Side-chain substitutions in a minibinder for acyl carrier protein

The target is acyl carrier protein from Erwiniaceae.

Target sequence: MVDDTQARVMALIEPWNGRSLLTFRKKTLTPEMSLNLDMKLDPEDAAECLQNVFDAFGMDSDEVAFSRYYPKNPGEAIPLTIGMLVESARARQWCYD

Starting binder: SLLSKLKFHKLYIRMLLDRARLATTSKGFKSLKKQILDIIAKMQKDVGADNPKVIALTKEFKAELAELQKFFNKSMYARGEDPNS

Folding the sequences together gives this model.
């Protein structure tokens, strides 16, 4: 049976593809790309994007320690990857933090 | 949906509160306090100021911010600094 979870998560993230890179090209989204470090979404956009995925899969965003991905010191940021969202969506719960 | 908007504002406000807990300068804390209050106001506008969940969250966040203000003031005094500078 073909699992379409990754395709669904990618489709839900797509509106934020290229938002912070300021114009020239969208990248093909991959599970290894991070919302915060690769896509460089600001925290408000990332929160909205993350909540969009969570709503679609019935997940509770209260489980997310969001400041781990957007800490005061940017060098301490943990990557918030698309793969983390896909794995959590398959489990129907946040698998991290 | 209105619930979705409530939840992503909540996520962002909690991140800002975590940063405010770590603030070490008066300018930094004041900036984060303003940002938190601005996003609370945005949540109220986007979801509805009379929504029971918004009222409850506003109360919770403002109480937490007040406790962070006290913590920040104590931290500044412990370092021999004026939290109002």

All structures and binding changes here come from computer predictions, not lab measurements.

(1) Q: In helix 1 of the starting binder, our first reference, K7 rests against target Q51, F8 against A47, E48 and Q51, and Y12 against P43 and E44. What do K7L, F8H and Y12K together do to the complex's predicted strength? A: They weaken it greatly. No reliable bound structure emerges, and the blame cannot be assigned to any one substitution.

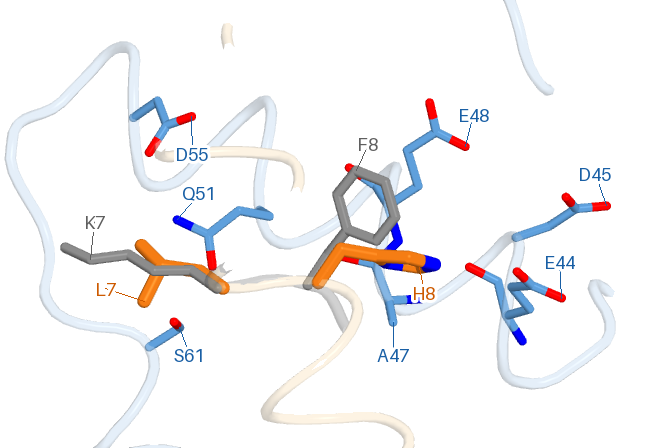
F8H and K7L overlaid on the reference pose near target A47, E48 and Q51, with old side chains gray, new ones orange and target residues blue. Dashes in these pictures mark polar contacts in a single prediction; the text follows the consensus of the predictions, so the two can differ.

(2) Q: Binder K10, in helix 1, forms a salt bridge with target D62. Does K10G raise, lower or preserve predicted binding? A: It lowers it sharply, leaving the binder's placement uncertain. Glycine removes the positive charge facing D62 and may also loosen the helix.

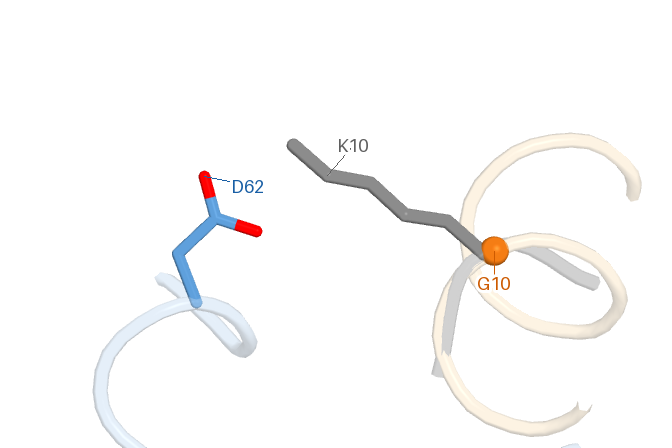
K10G overlaid on the reference pose beside target D62.

(3) Q: Binder Y12 lies against target P43 and E44. After Y12F, is the binder expected to bind more or less avidly? A: Far less avidly, with no dependable pose. Only a hydroxyl is removed, which suggests that this group matters, although the packing contacts do not explain why.

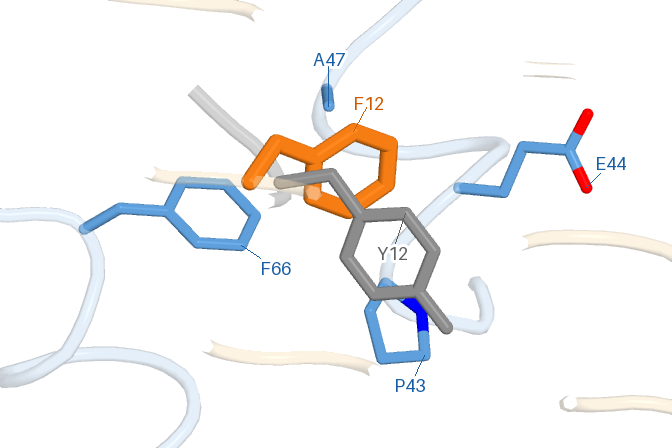
Y12F with target P43, E44, A47 and F66.

(4) Q: K10E reverses the charge of the binder lysine paired with target D62. What does it do to the modelled strength of the complex? A: It weakens it severely, and no convincing arrangement is found. Glutamate probably repels D62, but since glycine also fares badly, losing the salt bridge may be enough.

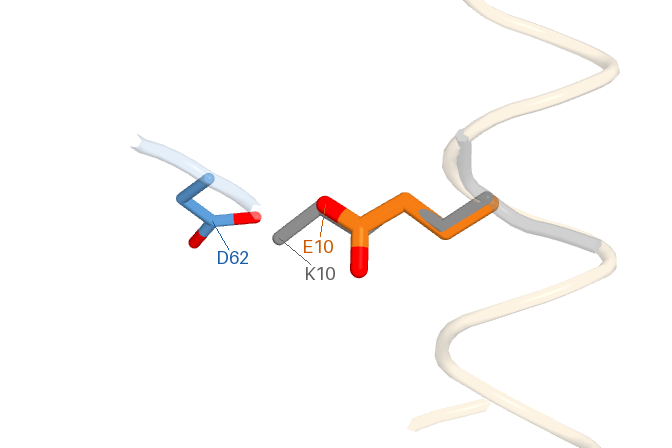
K10E placed on the reference pose next to target D62.

(5) Q: From helix 2, binder K42 makes a salt bridge to target E44. Does K42I raise, lower or preserve computed binding? A: It lowers it greatly, and the binder has no clear docking position. A short, uncharged isoleucine presumably cannot replace lysine as a partner for this acidic residue.

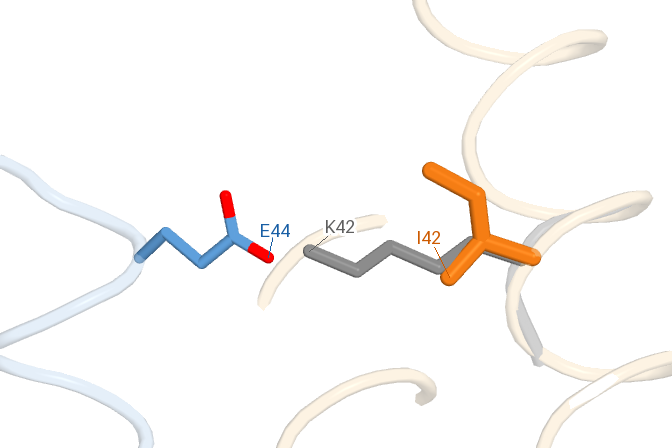
K42I superimposed on the reference pose near target E44.

(6) Q: The ring of binder F8 sits against target A47, E48 and Q51. After F8V, is predicted binding more or less avid? A: Far more avid, and this mutant becomes the reference. Valine touches the same residues, so the gain probably comes from fit: a compact side chain may settle against the target helix more easily than a bulky ring.

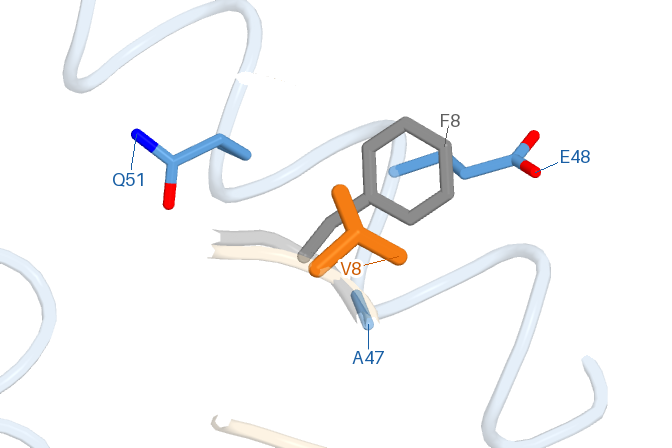
F8V facing target A47, E48 and Q51.

(7) Q: In the new reference, L11 of binder helix 1 nestles against target A47, S61 and F66. What does L11A do to the complex's predicted strength? A: It weakens it drastically, leaving no trustworthy pose. Alanine's methyl group is probably too small to cover this largely hydrophobic patch.

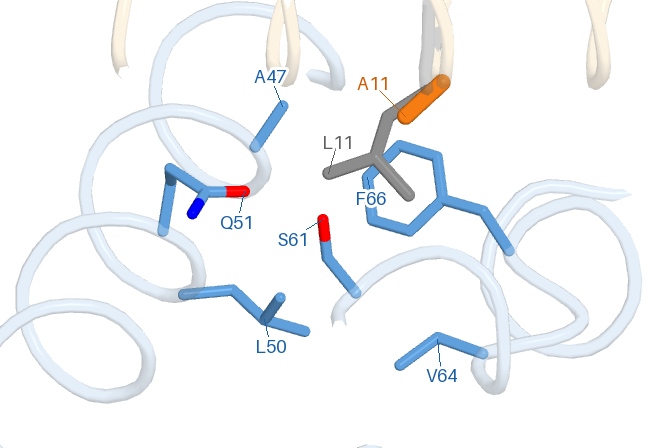
L11A overlaid on the reference pose among target A47, L50, S61, V64 and F66.

(8) Q: Binder G28, in helix 2, has no lasting contact with the target. Does G28E raise, lower or preserve modelled binding? A: It raises it, and the substitution is carried forward. E28 forms a salt bridge with target K72, while binder L22 gains a backbone hydrogen bond to the same residue. Together they likely secure this target loop.

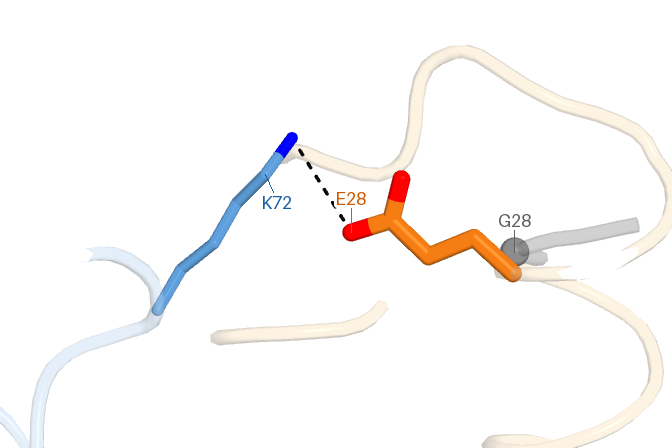
G28E beside target K72.

(9) Q: Binder V8 touches target A47, E48 and Q51, while binder L68 (helix 3) and E81 (a loop) make no consistent target contact. After V8T, L68A and E81L, should the binder bind more or less avidly? A: More avidly, the prediction says, and all three join the reference. T8 keeps A47 and E48 but lets go of Q51, A68 and L81 stay out of the interface, and binder R14 gains a salt bridge to target D62. That bridge may help, but no single substitution can be credited.

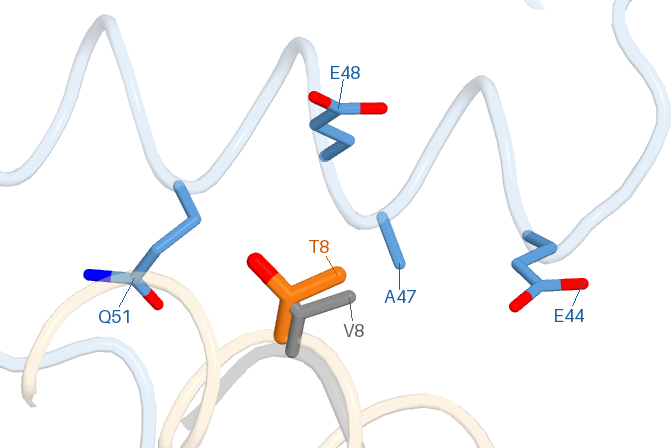
V8T with target E44, A47, E48 and Q51.

(10) Q: Binder A23 sits in a loop and just grazes target K72. What does A23D do to the computed strength of the complex? A: It weakens it. D23 makes a backbone hydrogen bond to K72, but binder L22 loses its own. The exchange appears unfavorable, even though it puts an acid near a lysine.

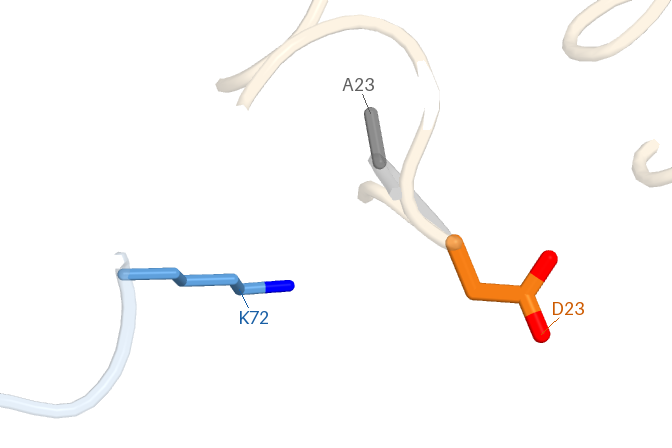
A23D next to target K72.

(11) Q: Along binder helix 1, K7 touches target Q51, L11 meets A47, S61 and F66, and D18 both leans on and hydrogen-bonds to S67. Do K7I, L11V and D18I together raise, lower or preserve predicted binding? A: They lower it steeply, and the bound structure becomes uncertain. Shortening residue 11 or removing the polar group at 18 could each hurt, but their effects cannot be separated from each other or from K7I.

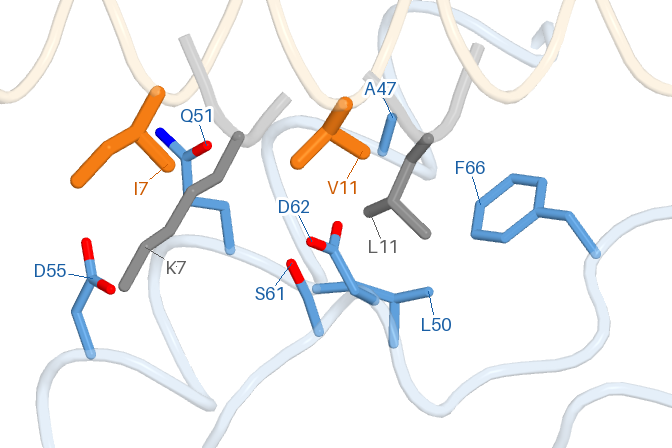
L11V and K7I near target A47, Q51, S61 and F66.

(12) Q: L11S puts serine where the binder's leucine meets target A47, S61 and F66. Is modelled binding more or less avid afterward? A: Far less avid, with no reliable placement. Like alanine, serine probably leaves the patch unfilled, and its hydroxyl is a poor match for nonpolar neighbors.

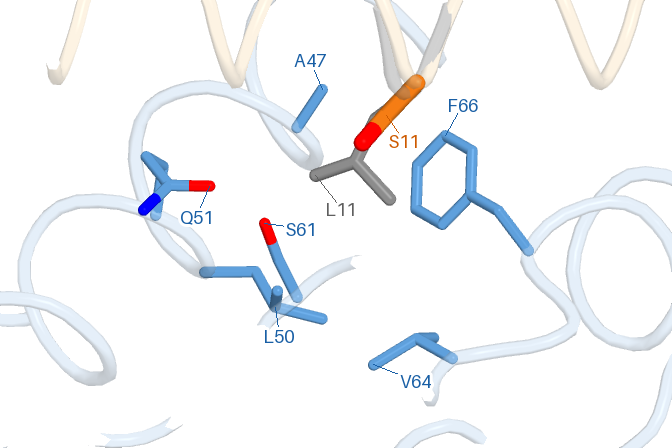
L11S laid over the reference pose among target A47, L50, S61, V64 and F66.

(13) Q: A23Y places an aromatic ring at the binder loop position that brushes target K72. What does it do to the complex's predicted strength? A: It weakens it. Y23 gains a backbone hydrogen bond to K72, while binder L22 trades its own for a packing contact. As with aspartate, a larger residue seems to disturb the arrangement around K72.

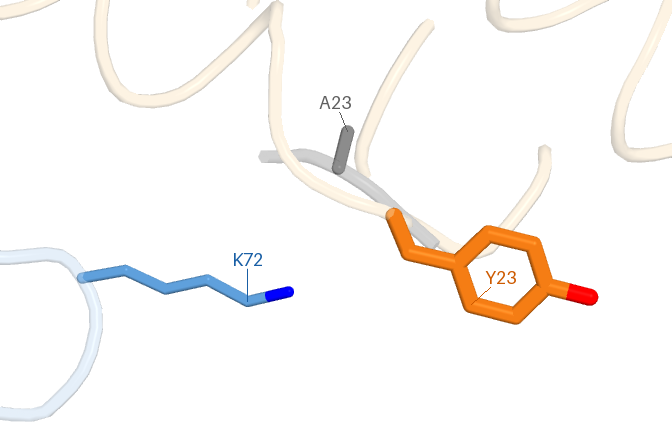
A23Y beside target K72.

(14) Q: Binder E28 pairs its negative charge with target K72. Does E28P raise, lower or preserve computed binding? A: It lowers it. P28 makes no persistent target contact. The missing salt bridge is the simplest explanation, consistent with the weaker result for glycine here, though proline could also affect helix 2.

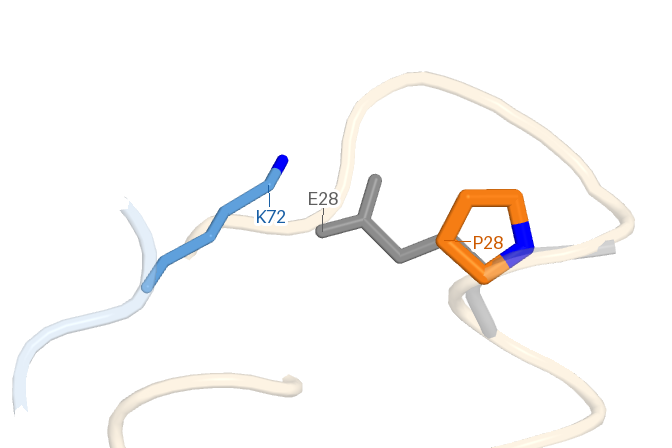
E28P with target K72.

(15) Q: Binder A23 makes only glancing contact with target K72. After A23Q, is the binder expected to bind more or less avidly? A: Less avidly. Q23 still only skims K72, and binder L22 gains packing against that lysine, but the salt bridge from binder E28 disappears. Each larger residue tried at 23 costs a neighbor a polar contact with K72, which may be why alanine does best.

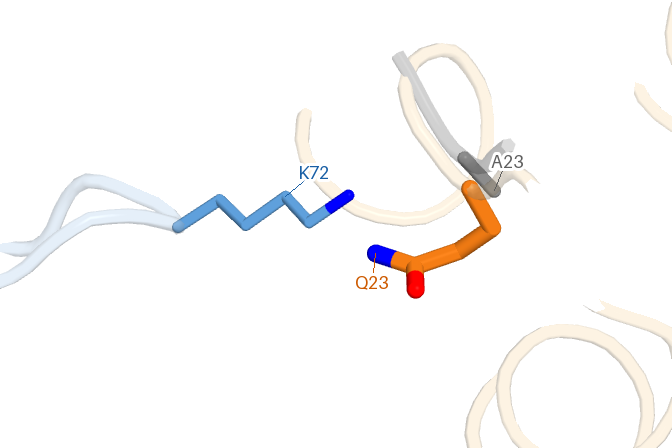
A23Q near target K72.

(16) Q: L11I swaps the binder leucine against target A47, S61 and F66 for its isomer. What does it do to the modelled strength of the complex? A: Nothing notable, so the reference keeps leucine. I11 reaches the same residues, although binder M15 loses touch with target S67. Set beside alanine and serine, this suggests that hydrophobic bulk matters more than exact branching.

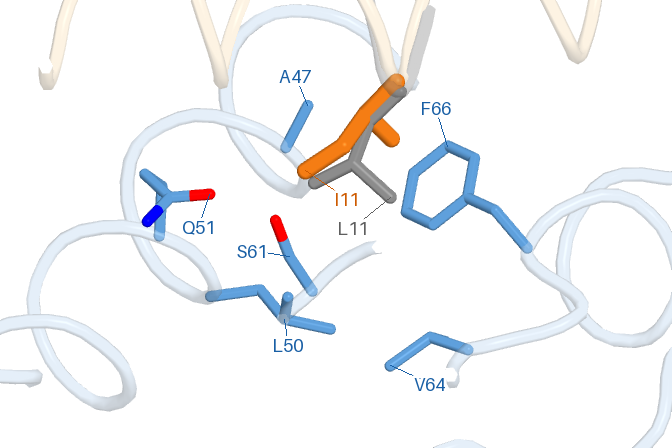
L11I among target A47, L50, S61, V64 and F66.

(17) Q: Binder L22, at the end of helix 1, has a backbone hydrogen bond with target K72. Does L22P raise, lower or preserve predicted binding? A: It lowers it. The bond is gone, and P22 hardly reaches K72. Proline's ring restricts the backbone and plausibly shifts it out of bonding position.

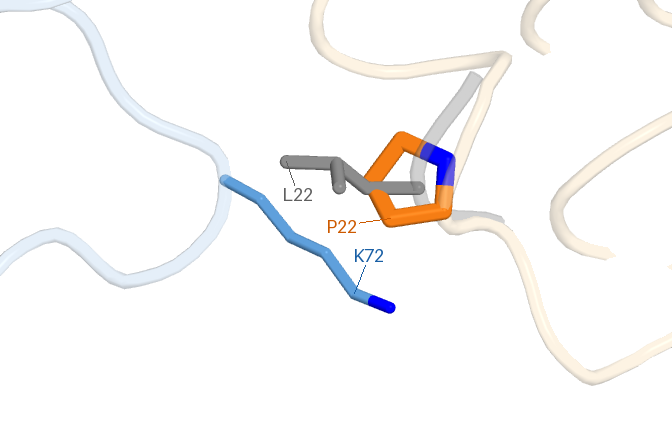
L22P next to target K72.

(18) Q: Binder D18 rests against target S67 and hydrogen-bonds to it. After D18T, is computed binding more or less avid? A: Less avid. T18 retains the packing but not the hydrogen bond, probably because its hydroxyl cannot match the reach and geometry of a carboxylate.

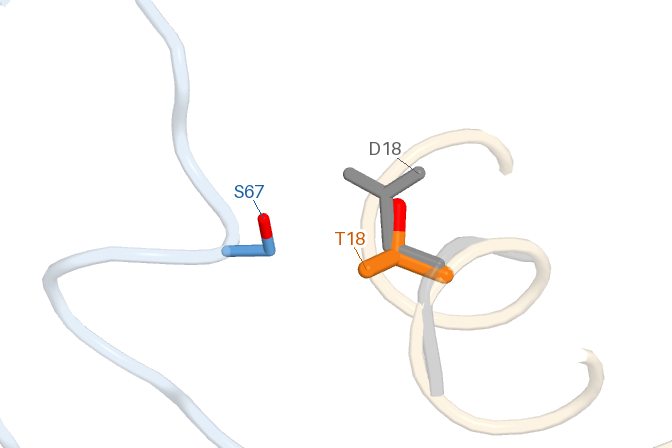
D18T beside target S67.

The best design overall is mutant 9, which differs from the start by F8T, G28E, L68A and E81L. It is predicted to bind far better than the starting binder, with a confidently modelled interface.

Final binder: SLLSKLKTHKLYIRMLLDRARLATTSKEFKSLKKQILDIIAKMQKDVGADNPKVIALTKEFKAELAEAQKFFNKSMYARGLDPNS

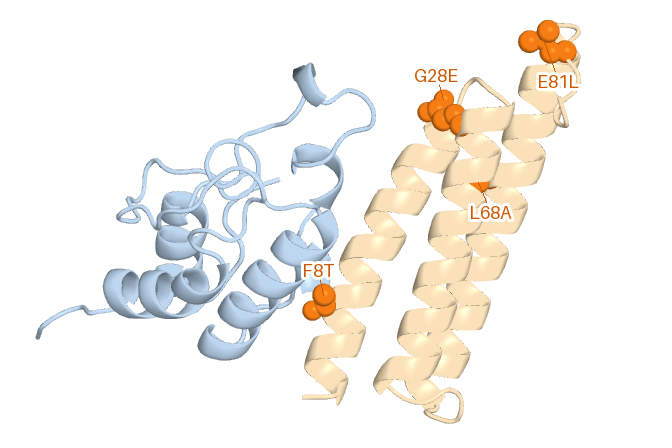
The final complex, with the target pale blue, the binder pale orange and side chains that differ from the start as orange spheres.

For this target, the predictions favor an interface carried by binder helix 1, with a hydrophobic center. Position 11 needs leucine or isoleucine against target A47, S61 and F66. Position 8 prefers compact valine or threonine to phenylalanine, and position 12 prefers tyrosine with its hydroxyl. Binder M15 also lies against target P43, F66, S67 and Y70, though no mutant tests it.

Around that center, the predictions favor complementary charges: binder K10 facing target D62, where R14 also pairs, binder K42 facing target E44, and binder E28 facing target K72. They also favor aspartate at binder position 18 for its hydrogen bond to target S67. The binder changes to avoid are removing the charges at 10, 28 or 42, shrinking residue 11, enlarging A23, and placing proline at 22 or 28.